# Self-study: an antibody against an acyl carrier protein

The target is an acyl carrier protein from Micromonosporaceae, one of a family that carries growing acyl chains during fatty acid and polyketide synthesis. The binder is an antibody Fv with a heavy chain (HC) and a light chain (LC). Every structure and every outcome here is computed, not measured, so whether any of these designs binds is unknown.

Target sequence: MSTDELLALIAAGIADVTGRPAPALTVDADLAALGLDSLQALELVAWAEERLRVRVPDEELATIRSIGDLSGVLAARLPAGTP

Starting design, HC then LC: VH: QVQLPESGPRLVKPSETLSLTCSVSGESISSSNKIWTWIRQHPGKGLEWIGNILSGGRAIYSPSLKTRLTISIDTSKNQFYLRLNSATAADTAVYYCARMIRVEIDGSLRLHGMDVWGQGTTVTVSS VL: DIVMTQSPLSLPVTPGEPASISCRSSQSFVKSDGNSHVDWYLQKPGQSPQLLIYLASNRASGVPDRFSGSGSGTYFTLKISRVEAEDVGVYYCMQLGIALITFGQGTKVEIK

A model of the two together, with the target as the first chain:
């Protein structure tokens, strides 16, 4: 899965969790600046985990602040050979 | 009126699994604005958070308990559950379920505290 | 791990007088929404805890206006402007961090 595909997935998740269309995402955008509270951030992670069939370790959830942080922890759990 | 009665065995033998049910009445457990929570209180002690579960089934556990702990949800029964494996006397406590909600403040949904609590159920782990 | 430290742990009071309880967090967790996710709960003798204050300063429904909360960053205060006999019990602060919840040790308020 490419970085652009992963960002598109995350944008879809933000729309689902907030009920509003996501703005264009950049890797340095903070989830909080996009309007998500810490619970919505957890819901977004859970939404992405279900679709990617991965599990982010609970310890790493505290490290997620930006789109780049989220995409990074998800990408680390994807199978080798997936972009 | 939302109510969260806890239920399950009141006596558990050491090494067995402590299992509790929280039955949610007065609203749907699958509402996206809510988080379902387990808390316990050891005799004469303060409150200890056990874990949370989202309506979609994602659970977050207290680090001290996570190796023995499972929290699950059944939206068709409007219930969520606590399982604590390999019980010891140190797990003797009153167990509460609770609801966290978001409320609208200044046009934004903000996390409200645990506004509804169950009445608590005492679980004793003893041989 | 976030540690919430309450002070005092025991608070004998005379009805009609003010009371103040503090809660200090080992870490500042300031959200982009500008709110500190700190709550205050009261557990009256023999009862389940009840929410008093959420997001540091907002009174929960049905909570008398003699209760007020304040603070930001790592230091939070619950005040009771005039203590009444029904205010006895154990008061807990709680912080919601990212995904984790931590309670303070509790402050026992009792009539002296």
């Amino acid at each position: 899965m490419s970085t652009d595909e992963l960002l598109a997935l995350i944008a879809a998740g933000i729309a689902d969790v907030t009920g509003r269309p996501a703005p264009a995402l950049t890797v340095d955008a903070d989830l909080a600046a996009l309007g998500l509270d810490s619970l919505q951030a957890l819901e977004l992670v859970a939404w992405a985990e279900e679709r990617l069939r991965v599990r982010v370790p609970d310890e790493e959830l505290a490290t997620i602040r930006s789109i780049g942080d989220l995409s990074g922890v998800l990408a680390a759990r994807l199978p080798a050979g997936t972009p | 009126q939302v109510q969260l009665p806890e239920s399950g065995p009141r006596l558990v033998k050491p090494s067995e699994t402590l299992s509790l049910t929280c039955s949610v009445s007065g609203e749907s457990i699958s509402s996206s604005n809510k988080i379902w929570t387990w808390i316990r209180q050891h005799p004469g002690k303060g409150l200890e958070w056990i874990g949370n579960i989202l309506s979609g089934g994602r659970a977050i556990y207290s680090p001290s308990l996570k190796t023995r702990l499972t929290i699950s949800i059944d939206t068709s029964k409007n219930q969520f559950y606590l399982r604590l494996n390999s019980a010891t006397a140190a797990d003797t406590a009153v167990y509460y379920c609770a609801r966290m909600i978001r409320v609208e403040i200044d046009g934004s949904l903000r996390l409200h505290g645990m506004d509804v609590w169950g009445q608590g159920t005492t679980v004793t782990v003893s041989s | 791990d976030i540690v919430m430290t309450q002070s005092p742990l025991s608070l004998p009071v005379t009805p009609g007088e003010p009371a103040s309880i503090s809660c200090r967090s080992s870490q500042s967790f300031v959200k982009s929404d500008g709110n500190s996710h700190v709550d205050w709960y009261l557990q009256k003798p023999g009862q389940s805890p009840q929410l008093l204050i959420y997001l540091a300063s907002n009174r929960a429904s049905g909570v008398p206006d003699r209760f007020s909360g304040s603070g930001s960053g790592t230091y939070f205060t619950l005040k009771i402007s005039r203590v009444e006999a029904e205010d006895v019990g154990v008061y807990y602060c709680m912080q919601l961090g990212i995904a984790l919840i931590t309670f303070g040790q509790g402050t026992k308020v009792e009539i002296k």

Residues are numbered sequentially along each chain shown, not by an antibody scheme.

In the starting model, HC covers most of the contact area. HC I35, L54 and I60 sit against target L39 and L42, with L54 also against E43. HC R58 forms salt bridges with target E49 and D58, packs on A46 and R55, and hydrogen-bonds to the backbone of V56, despite the like charge of R55. HC R102 pairs with target D37 and E43, and HC K66 with E59. On LC, S32 meets A32 and I98 meets A62.

Each variant below is built on the running best, meaning the best design so far. Try to guess each outcome before reading the result.

## 1. HC I35N

HC I35 lies in CDR-H1. What happens to predicted affinity when a polar asparagine replaces this nonpolar side chain?

Result: predicted affinity is about unchanged, and the running best stays as it is. I35 packs on target L39; N35 hydrogen-bonds to E43 instead. HC S108 and L109 gain contacts with R20, T18 and Q40, while R58 loses its packing on A46. These gains and losses may roughly cancel.

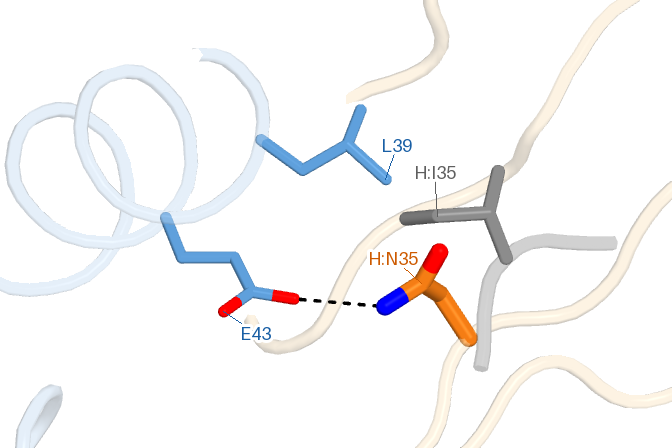
Close-up of HC I35N with target L39 and E43; the old side chain is gray, the new one orange and the target blue. Here and below, any dashes link polar atoms that lie close in one sampled model; some don't hold up in repeat predictions, and the text doesn't count them.

## 2. HC L54R, HC R102Y and LC K31T

The swaps fall in CDR-H2, CDR-H3 and CDR-L1. Is this variant more or less likely to bind?

Result: far less likely, by the model, so it is dropped. L54 packs on target L42 and E43, R102 pairs with D37 and E43, and K31 has no steady contact. The variant's own pose is too uncertain to show what replaces them. A charged R54 may suit nonpolar L42 poorly, but the three swaps cannot be separated.

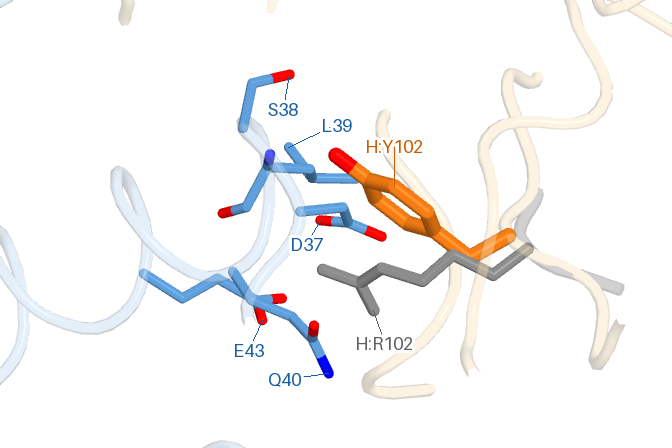
Close-up of HC R102Y, laid onto the earlier design's pose, with target D37, S38, L39, Q40 and E43.

## 3. HC I35W, HC R58H and HC I60H

One swap is in CDR-H1 and two are in CDR-H2. Does the modelled interaction get stronger or weaker?

Result: it gets much weaker, and the variant is not kept. In the running best, I35 packs on target L39, I60 on L42, and R58 holds E49 and D58. No reliable pose shows the new contacts. Histidine is usually less positively charged than arginine, which may weaken the hold on those acids, though any of the swaps could contribute.

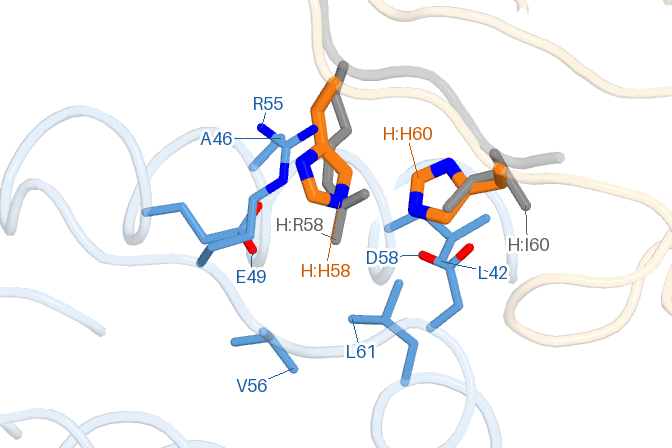
Close-up of HC R58H and HC I60H with target L42, A46, E49, R55, V56, D58 and L61.

## 4. HC L54V, HC R58L and LC S32V

Here are two swaps in CDR-H2 and one in CDR-L1, all to nonpolar residues. How does the variant compare?

Result: it is predicted to bind far more weakly, and the running best stands. L54 packs on target L42 and E43, R58 bridges to E49 and D58, and LC S32 hydrogen-bonds to the backbone of A32. The new pose is unclear. Uncharged L58 cannot form those salt bridges, a likely but unisolated part of the loss.

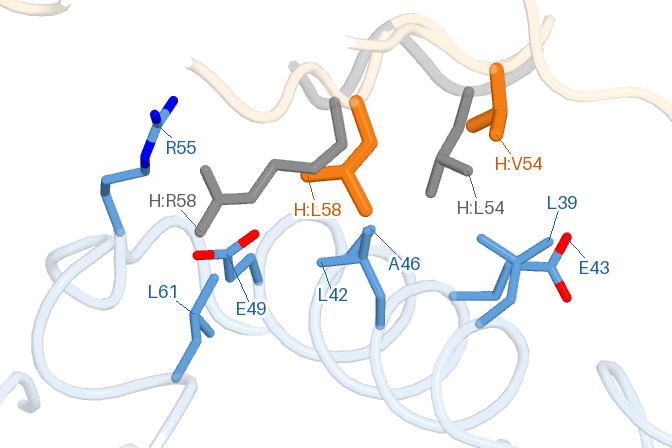
Close-up of HC R58L and HC L54V, laid onto the earlier design's pose, with target L39, L42, E43, A46, E49, R55 and L61.

## 5. HC R58V, LC K31S and LC S32Y

This variant changes CDR-H2 once and CDR-L1 twice. Would you expect affinity to rise or fall?

Result: predicted affinity falls, and the swaps are left behind. R58 makes its salt bridges to target E49 and D58, S32 touches A32, and K31 holds nothing steadily. What the new residues do cannot be read with confidence. Valine, too, is uncharged and cannot replace the bridges, though the LC swaps may also matter.

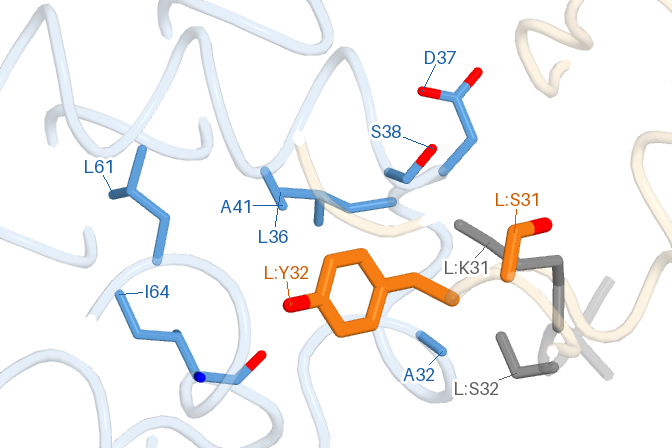
Close-up of LC S32Y and LC K31S, laid onto the earlier design's pose, with target A32, L36, D37, S38, A41, L61 and I64.

## 6. LC H37N

LC H37 is in CDR-L1. Does a swap to asparagine change anything?

Result: hardly, since the variant is predicted to bind about as tightly as the running best, which is retained. H37 makes only slight contact with target S38, whereas N37 hydrogen-bonds to it. One added polar contact may simply be too small a change to register.

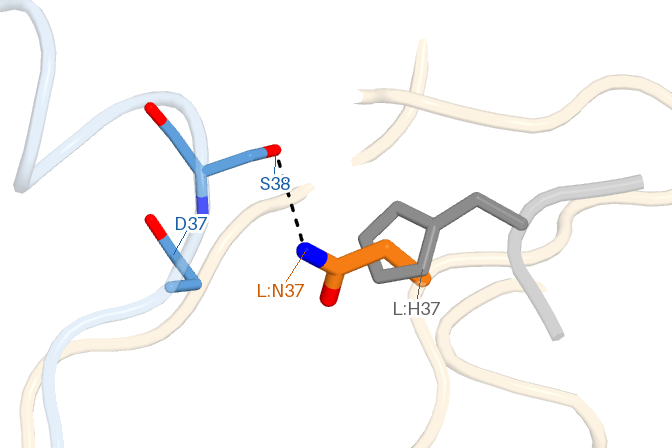
Close-up of LC H37N with target D37 and S38.

## 7. HC L54V, LC F29I and LC G97R

The swaps are in CDR-H2, CDR-L1 and CDR-L3. Is the variant expected to enhance or reduce affinity?

Result: it is expected to reduce affinity, and it goes no further. L54 packs on target L42 and E43, F29 has no steady contact, and G97 only grazes S38. The replacement contacts are uncertain. Valine is shorter than leucine and may cover L42 less well, but nothing here isolates that swap.

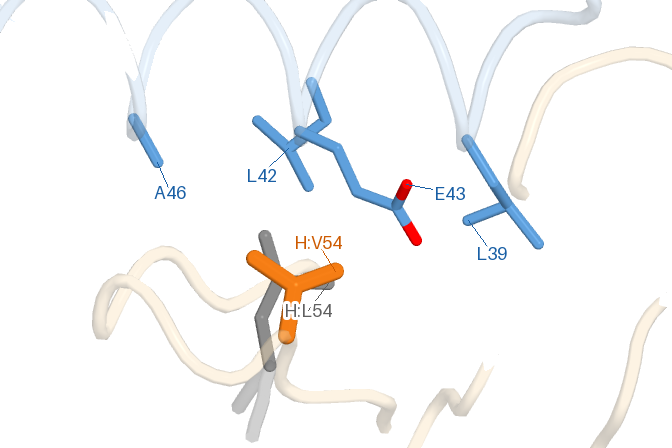
Close-up of HC L54V with target L39, L42, E43 and A46.

## 8. HC R58K, HC Y61F and HC R102T

Two swaps are in CDR-H2 and one is in CDR-H3. Lysine keeps the positive charge at position 58. Is that enough?

Result: not in this company, as the modelled interaction gets much weaker and the running best remains. R58 bridges to target E49 and D58, Y61 lies at the edge of D58, and R102 pairs with D37 and E43. With no dependable pose, the contacts do not say which swap is costly.

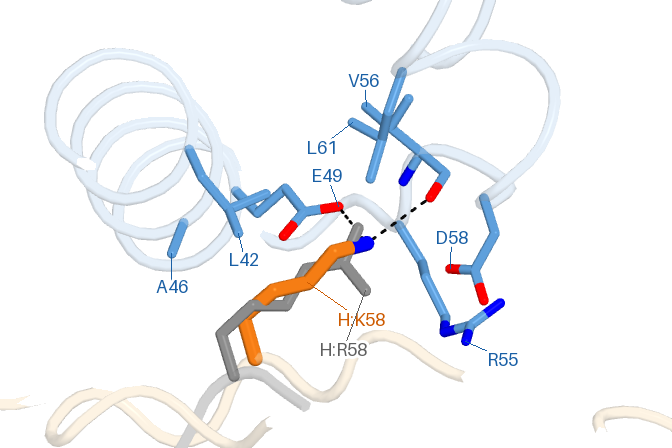
Close-up of HC R58K with target L42, A46, E49, R55, V56, D58 and L61.

## 9. HC R102S

R102, in CDR-H3, is now swapped alone, for a small, uncharged serine. What does the model predict?

Result: tighter binding, and S102 is carried forward. R102 has salt bridges with target D37 and E43 and packs on L39 and Q40; S102 keeps only a hydrogen bond to D37. The pose shifts, however. The backbone of HC A59 now hydrogen-bonds to R55, HC I60 packs on D58, and LC I98 packs on L61. These gains may outweigh the lost bridges.

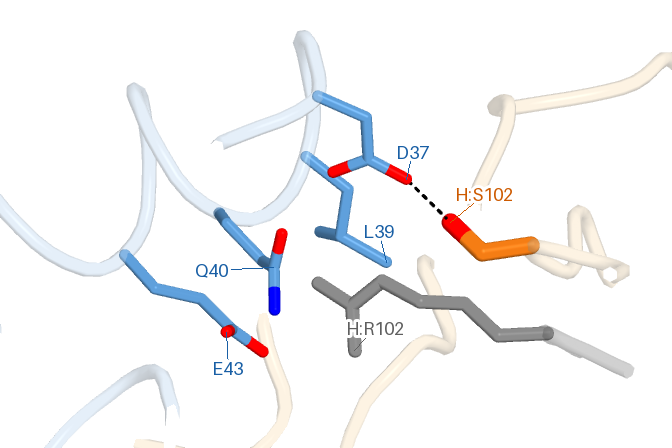
Close-up of HC R102S with target D37, L39, Q40 and E43.

## 10. HC R58L, HC L111F and LC D33E

The swaps lie in CDR-H2, CDR-H3 and CDR-L1. Is this variant more likely to bind than the new running best?

Result: much less likely, by the model, so it is set aside. R58 bridges to target E49 and D58, L111 packs on S38, and D33 has no steady contact. The variant's contacts cannot be trusted. Losing the charge at 58 is again a plausible cause, though not a proven one.

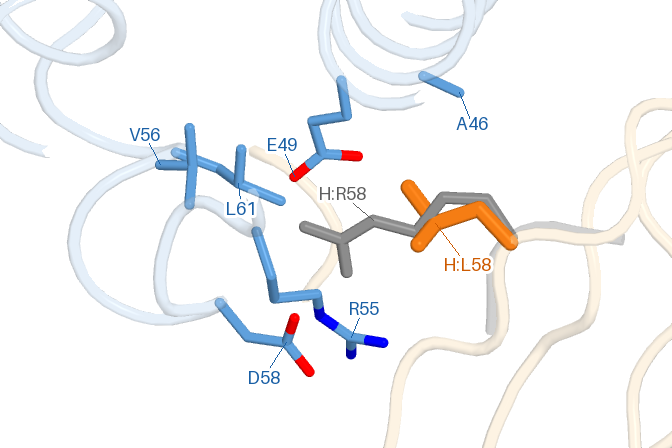
Close-up of HC R58L, laid onto the earlier design's pose, with target A46, E49, R55, V56, D58 and L61.

## 11. HC I60Y, HC L109K and HC R110H

One swap is in CDR-H2 and two are in CDR-H3. Does predicted affinity rise or fall?

Result: it falls, and the running best is unchanged. I60 packs on target D58, while Y60 packs on L42 and L61. L109 lightly touches D37 and Q40, and K109 keeps only the D37 touch. Position 110 stays at the margin of D37. These contacts do not clearly explain the loss.

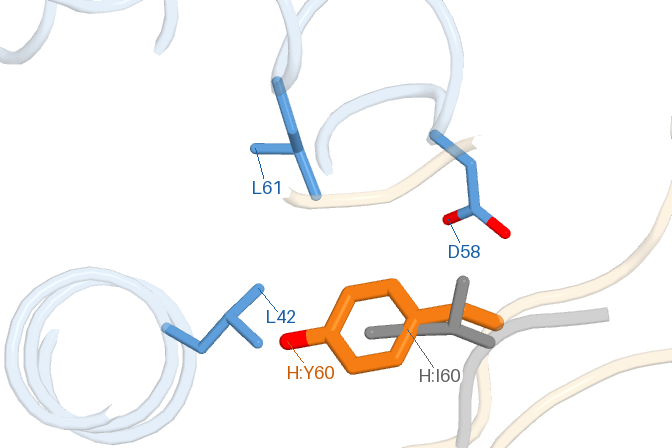
Close-up of HC I60Y with target L42, D58 and L61.

## 12. HC L109S, LC K31Q and LC I98M

The swaps are in CDR-H3, CDR-L1 and CDR-L3. Stronger or weaker?

Result: the modelled interaction gets stronger, and all three swaps are carried forward. S109 hydrogen-bonds to target D37 and packs on it, where L109 made only light contact. Q31 hydrogen-bonds to S38, where K31 had nothing steady. I98 packs on L61 and A62; M98 reaches A41, L42, L61 and I64. Polar partners at D37 and S38 may help, but credit cannot be divided.

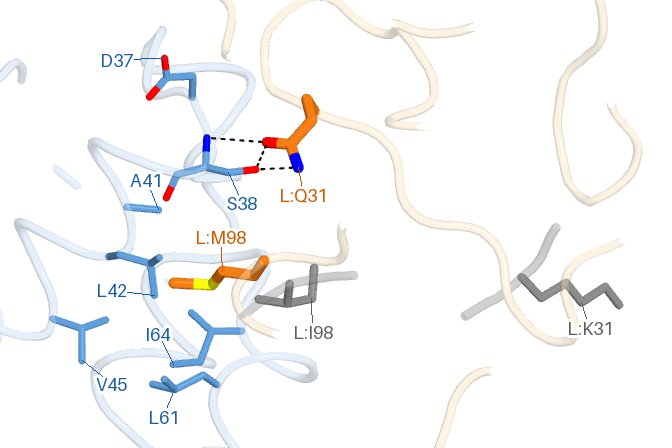
Close-up of LC I98M and LC K31Q with target D37, S38, A41, L42, V45, L61 and I64.

## 13. HC R110K

R110 is in CDR-H3. Does trading one positively charged side chain for another matter?

Result: predicted affinity holds about level, and R110 stays in the running best. Both side chains only skim target D37, and both are positively charged, so little difference is a reasonable result.

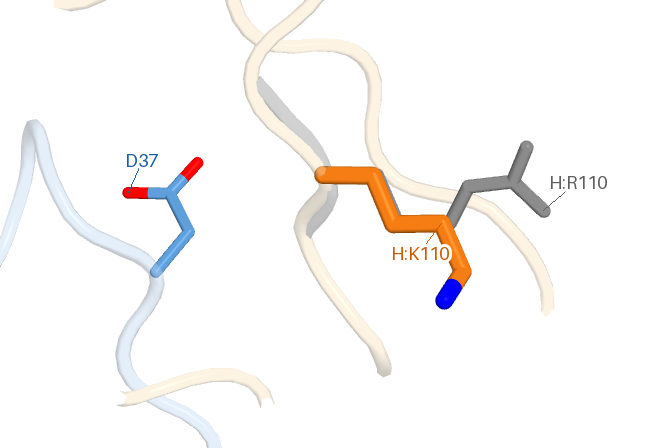
Close-up of HC R110K with target D37.

## 14. HC I101T, HC L111Y and LC H37N

Two CDR-H3 swaps join the CDR-L1 swap already met alone. How does the set fare?

Result: it is predicted to bind more tightly, and all three swaps are kept. L111 and Y111 both pack on target L39, but Y111 adds a backbone hydrogen bond to D37, as does HC R110. N37 hydrogen-bonds to S38, and T101 just reaches L39. S109 trades packing on D37 for Q40, and M98 gains A62. The added polar contacts may help, without showing which swap matters most.

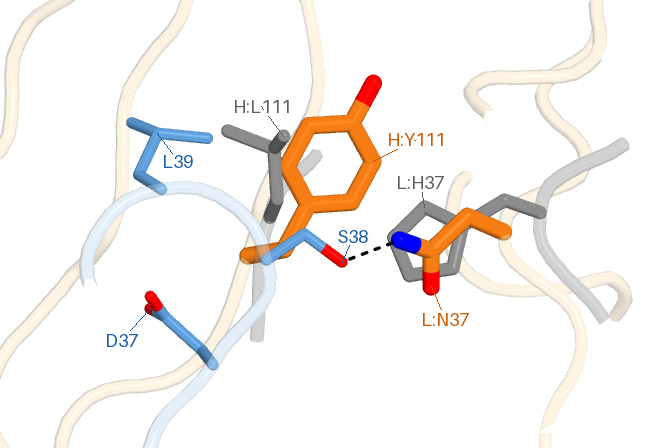
Close-up of HC L111Y and LC H37N with target D37, S38 and L39.

## 15. HC A59R, HC R110A and HC Y111I

One swap is in CDR-H2 and two are in CDR-H3. Is affinity expected to improve?

Result: no, it is expected to drop sharply, and the variant is rejected. The backbone hydrogen bonds from A59 to target R55, and from R110 and Y111 to D37, all disappear. R59 touches R55 and D58 only lightly, while I111 packs on D37 and L39. LC Q31 loses S38, and M98 loses A62. Like charge between R59 and R55 may contribute.

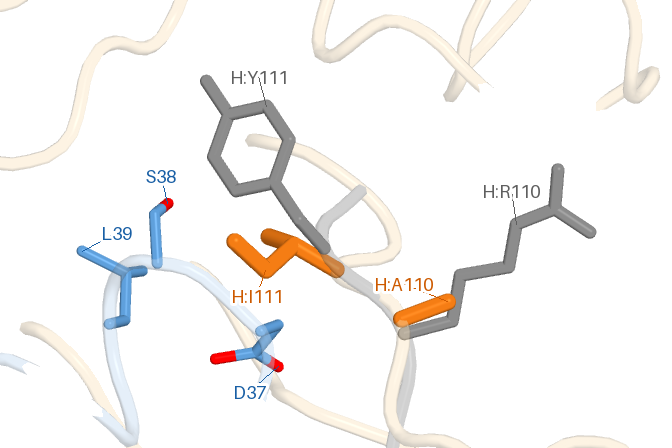
Close-up of HC Y111I and HC R110A with target D37, S38 and L39.

## 16. HC R58S, HC Y111F and LC N37S

These swaps touch CDR-H2, CDR-H3 and CDR-L1. Does the variant overtake the running best?

Result: it does not; the model predicts far weaker binding, and the running best stands. R58 bridges to target E49 and D58, Y111 contacts D37 and L39, and N37 hydrogen-bonds to S38. The new arrangement is unresolved. Serine is uncharged and cannot restore the bridges, though the other swaps may share the blame.

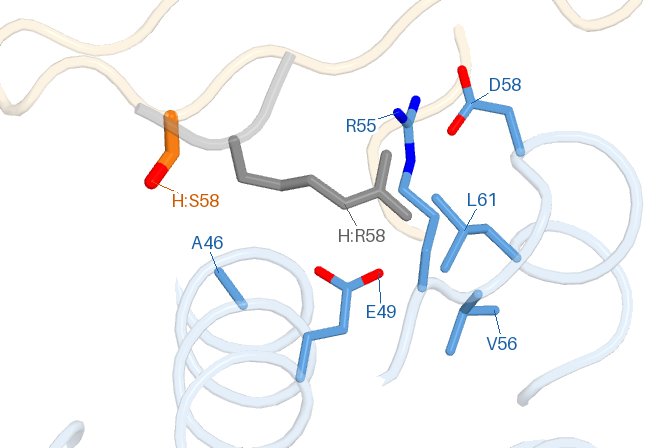
Close-up of HC R58S with target A46, E49, R55, V56, D58 and L61.

## The overall best

The best design is the variant from question 14. It carries HC I101T, R102S, L109S and L111Y, and LC K31Q, H37N and I98M. It is predicted to bind far more tightly than the starting design, and its modelled interface is confident.

Final design, HC then LC: VH: QVQLPESGPRLVKPSETLSLTCSVSGESISSSNKIWTWIRQHPGKGLEWIGNILSGGRAIYSPSLKTRLTISIDTSKNQFYLRLNSATAADTAVYYCARMTSVEIDGSSRYHGMDVWGQGTTVTVSS VL: DIVMTQSPLSLPVTPGEPASISCRSSQSFVQSDGNSNVDWYLQKPGQSPQLLIYLASNRASGVPDRFSGSGSGTYFTLKISRVEAEDVGVYYCMQLGMALITFGQGTKVEIK

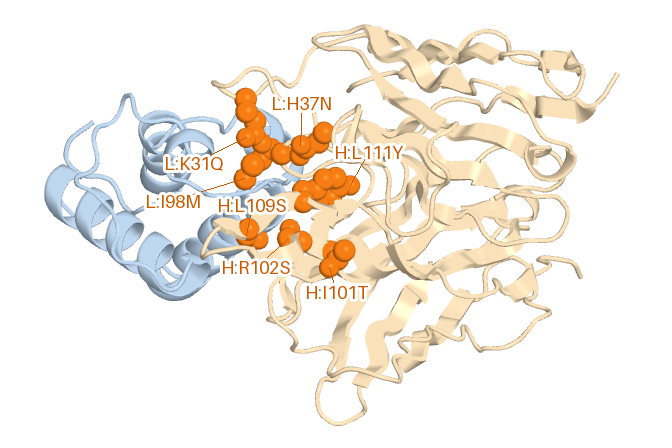
The whole final complex, target pale blue and binder pale orange, with side chains that differ from the start as orange spheres.

## What this target wants from a binder

The predictions favor arginine at HC 58, facing target E49 and D58. Histidine, leucine, valine, lysine and serine all appear in weaker variants, but always with other swaps. Even lysine, which keeps the charge, gives no sign of being an adequate substitute.

Against target L39 and L42, they favor nonpolar side chains at HC 54 and 60. Leucine at 54 and isoleucine at 60 outlast every alternative, again tested only in combinations. HC 35 is more tolerant: asparagine alone changes little.

Near target D37, a small polar residue suits HC 102, the one improvement isolated to a single swap. Serine at 109 and tyrosine at 111 arrive in improved sets. Phenylalanine and isoleucine at 111 appear only in weaker ones. At 110, lysine does as well as arginine.

On LC, glutamine at 31 and asparagine at 37 offer polar contacts to target S38, and methionine at 98 covers the nonpolar patch around A41, L61 and A62. Their separate value is unproven, and N37 alone changes little.

What to avoid, on these predictions, is giving up R58, or placing extra positive charge at HC 54 or 59. The case against that charge is tentative, since both arginines were tried only alongside other swaps.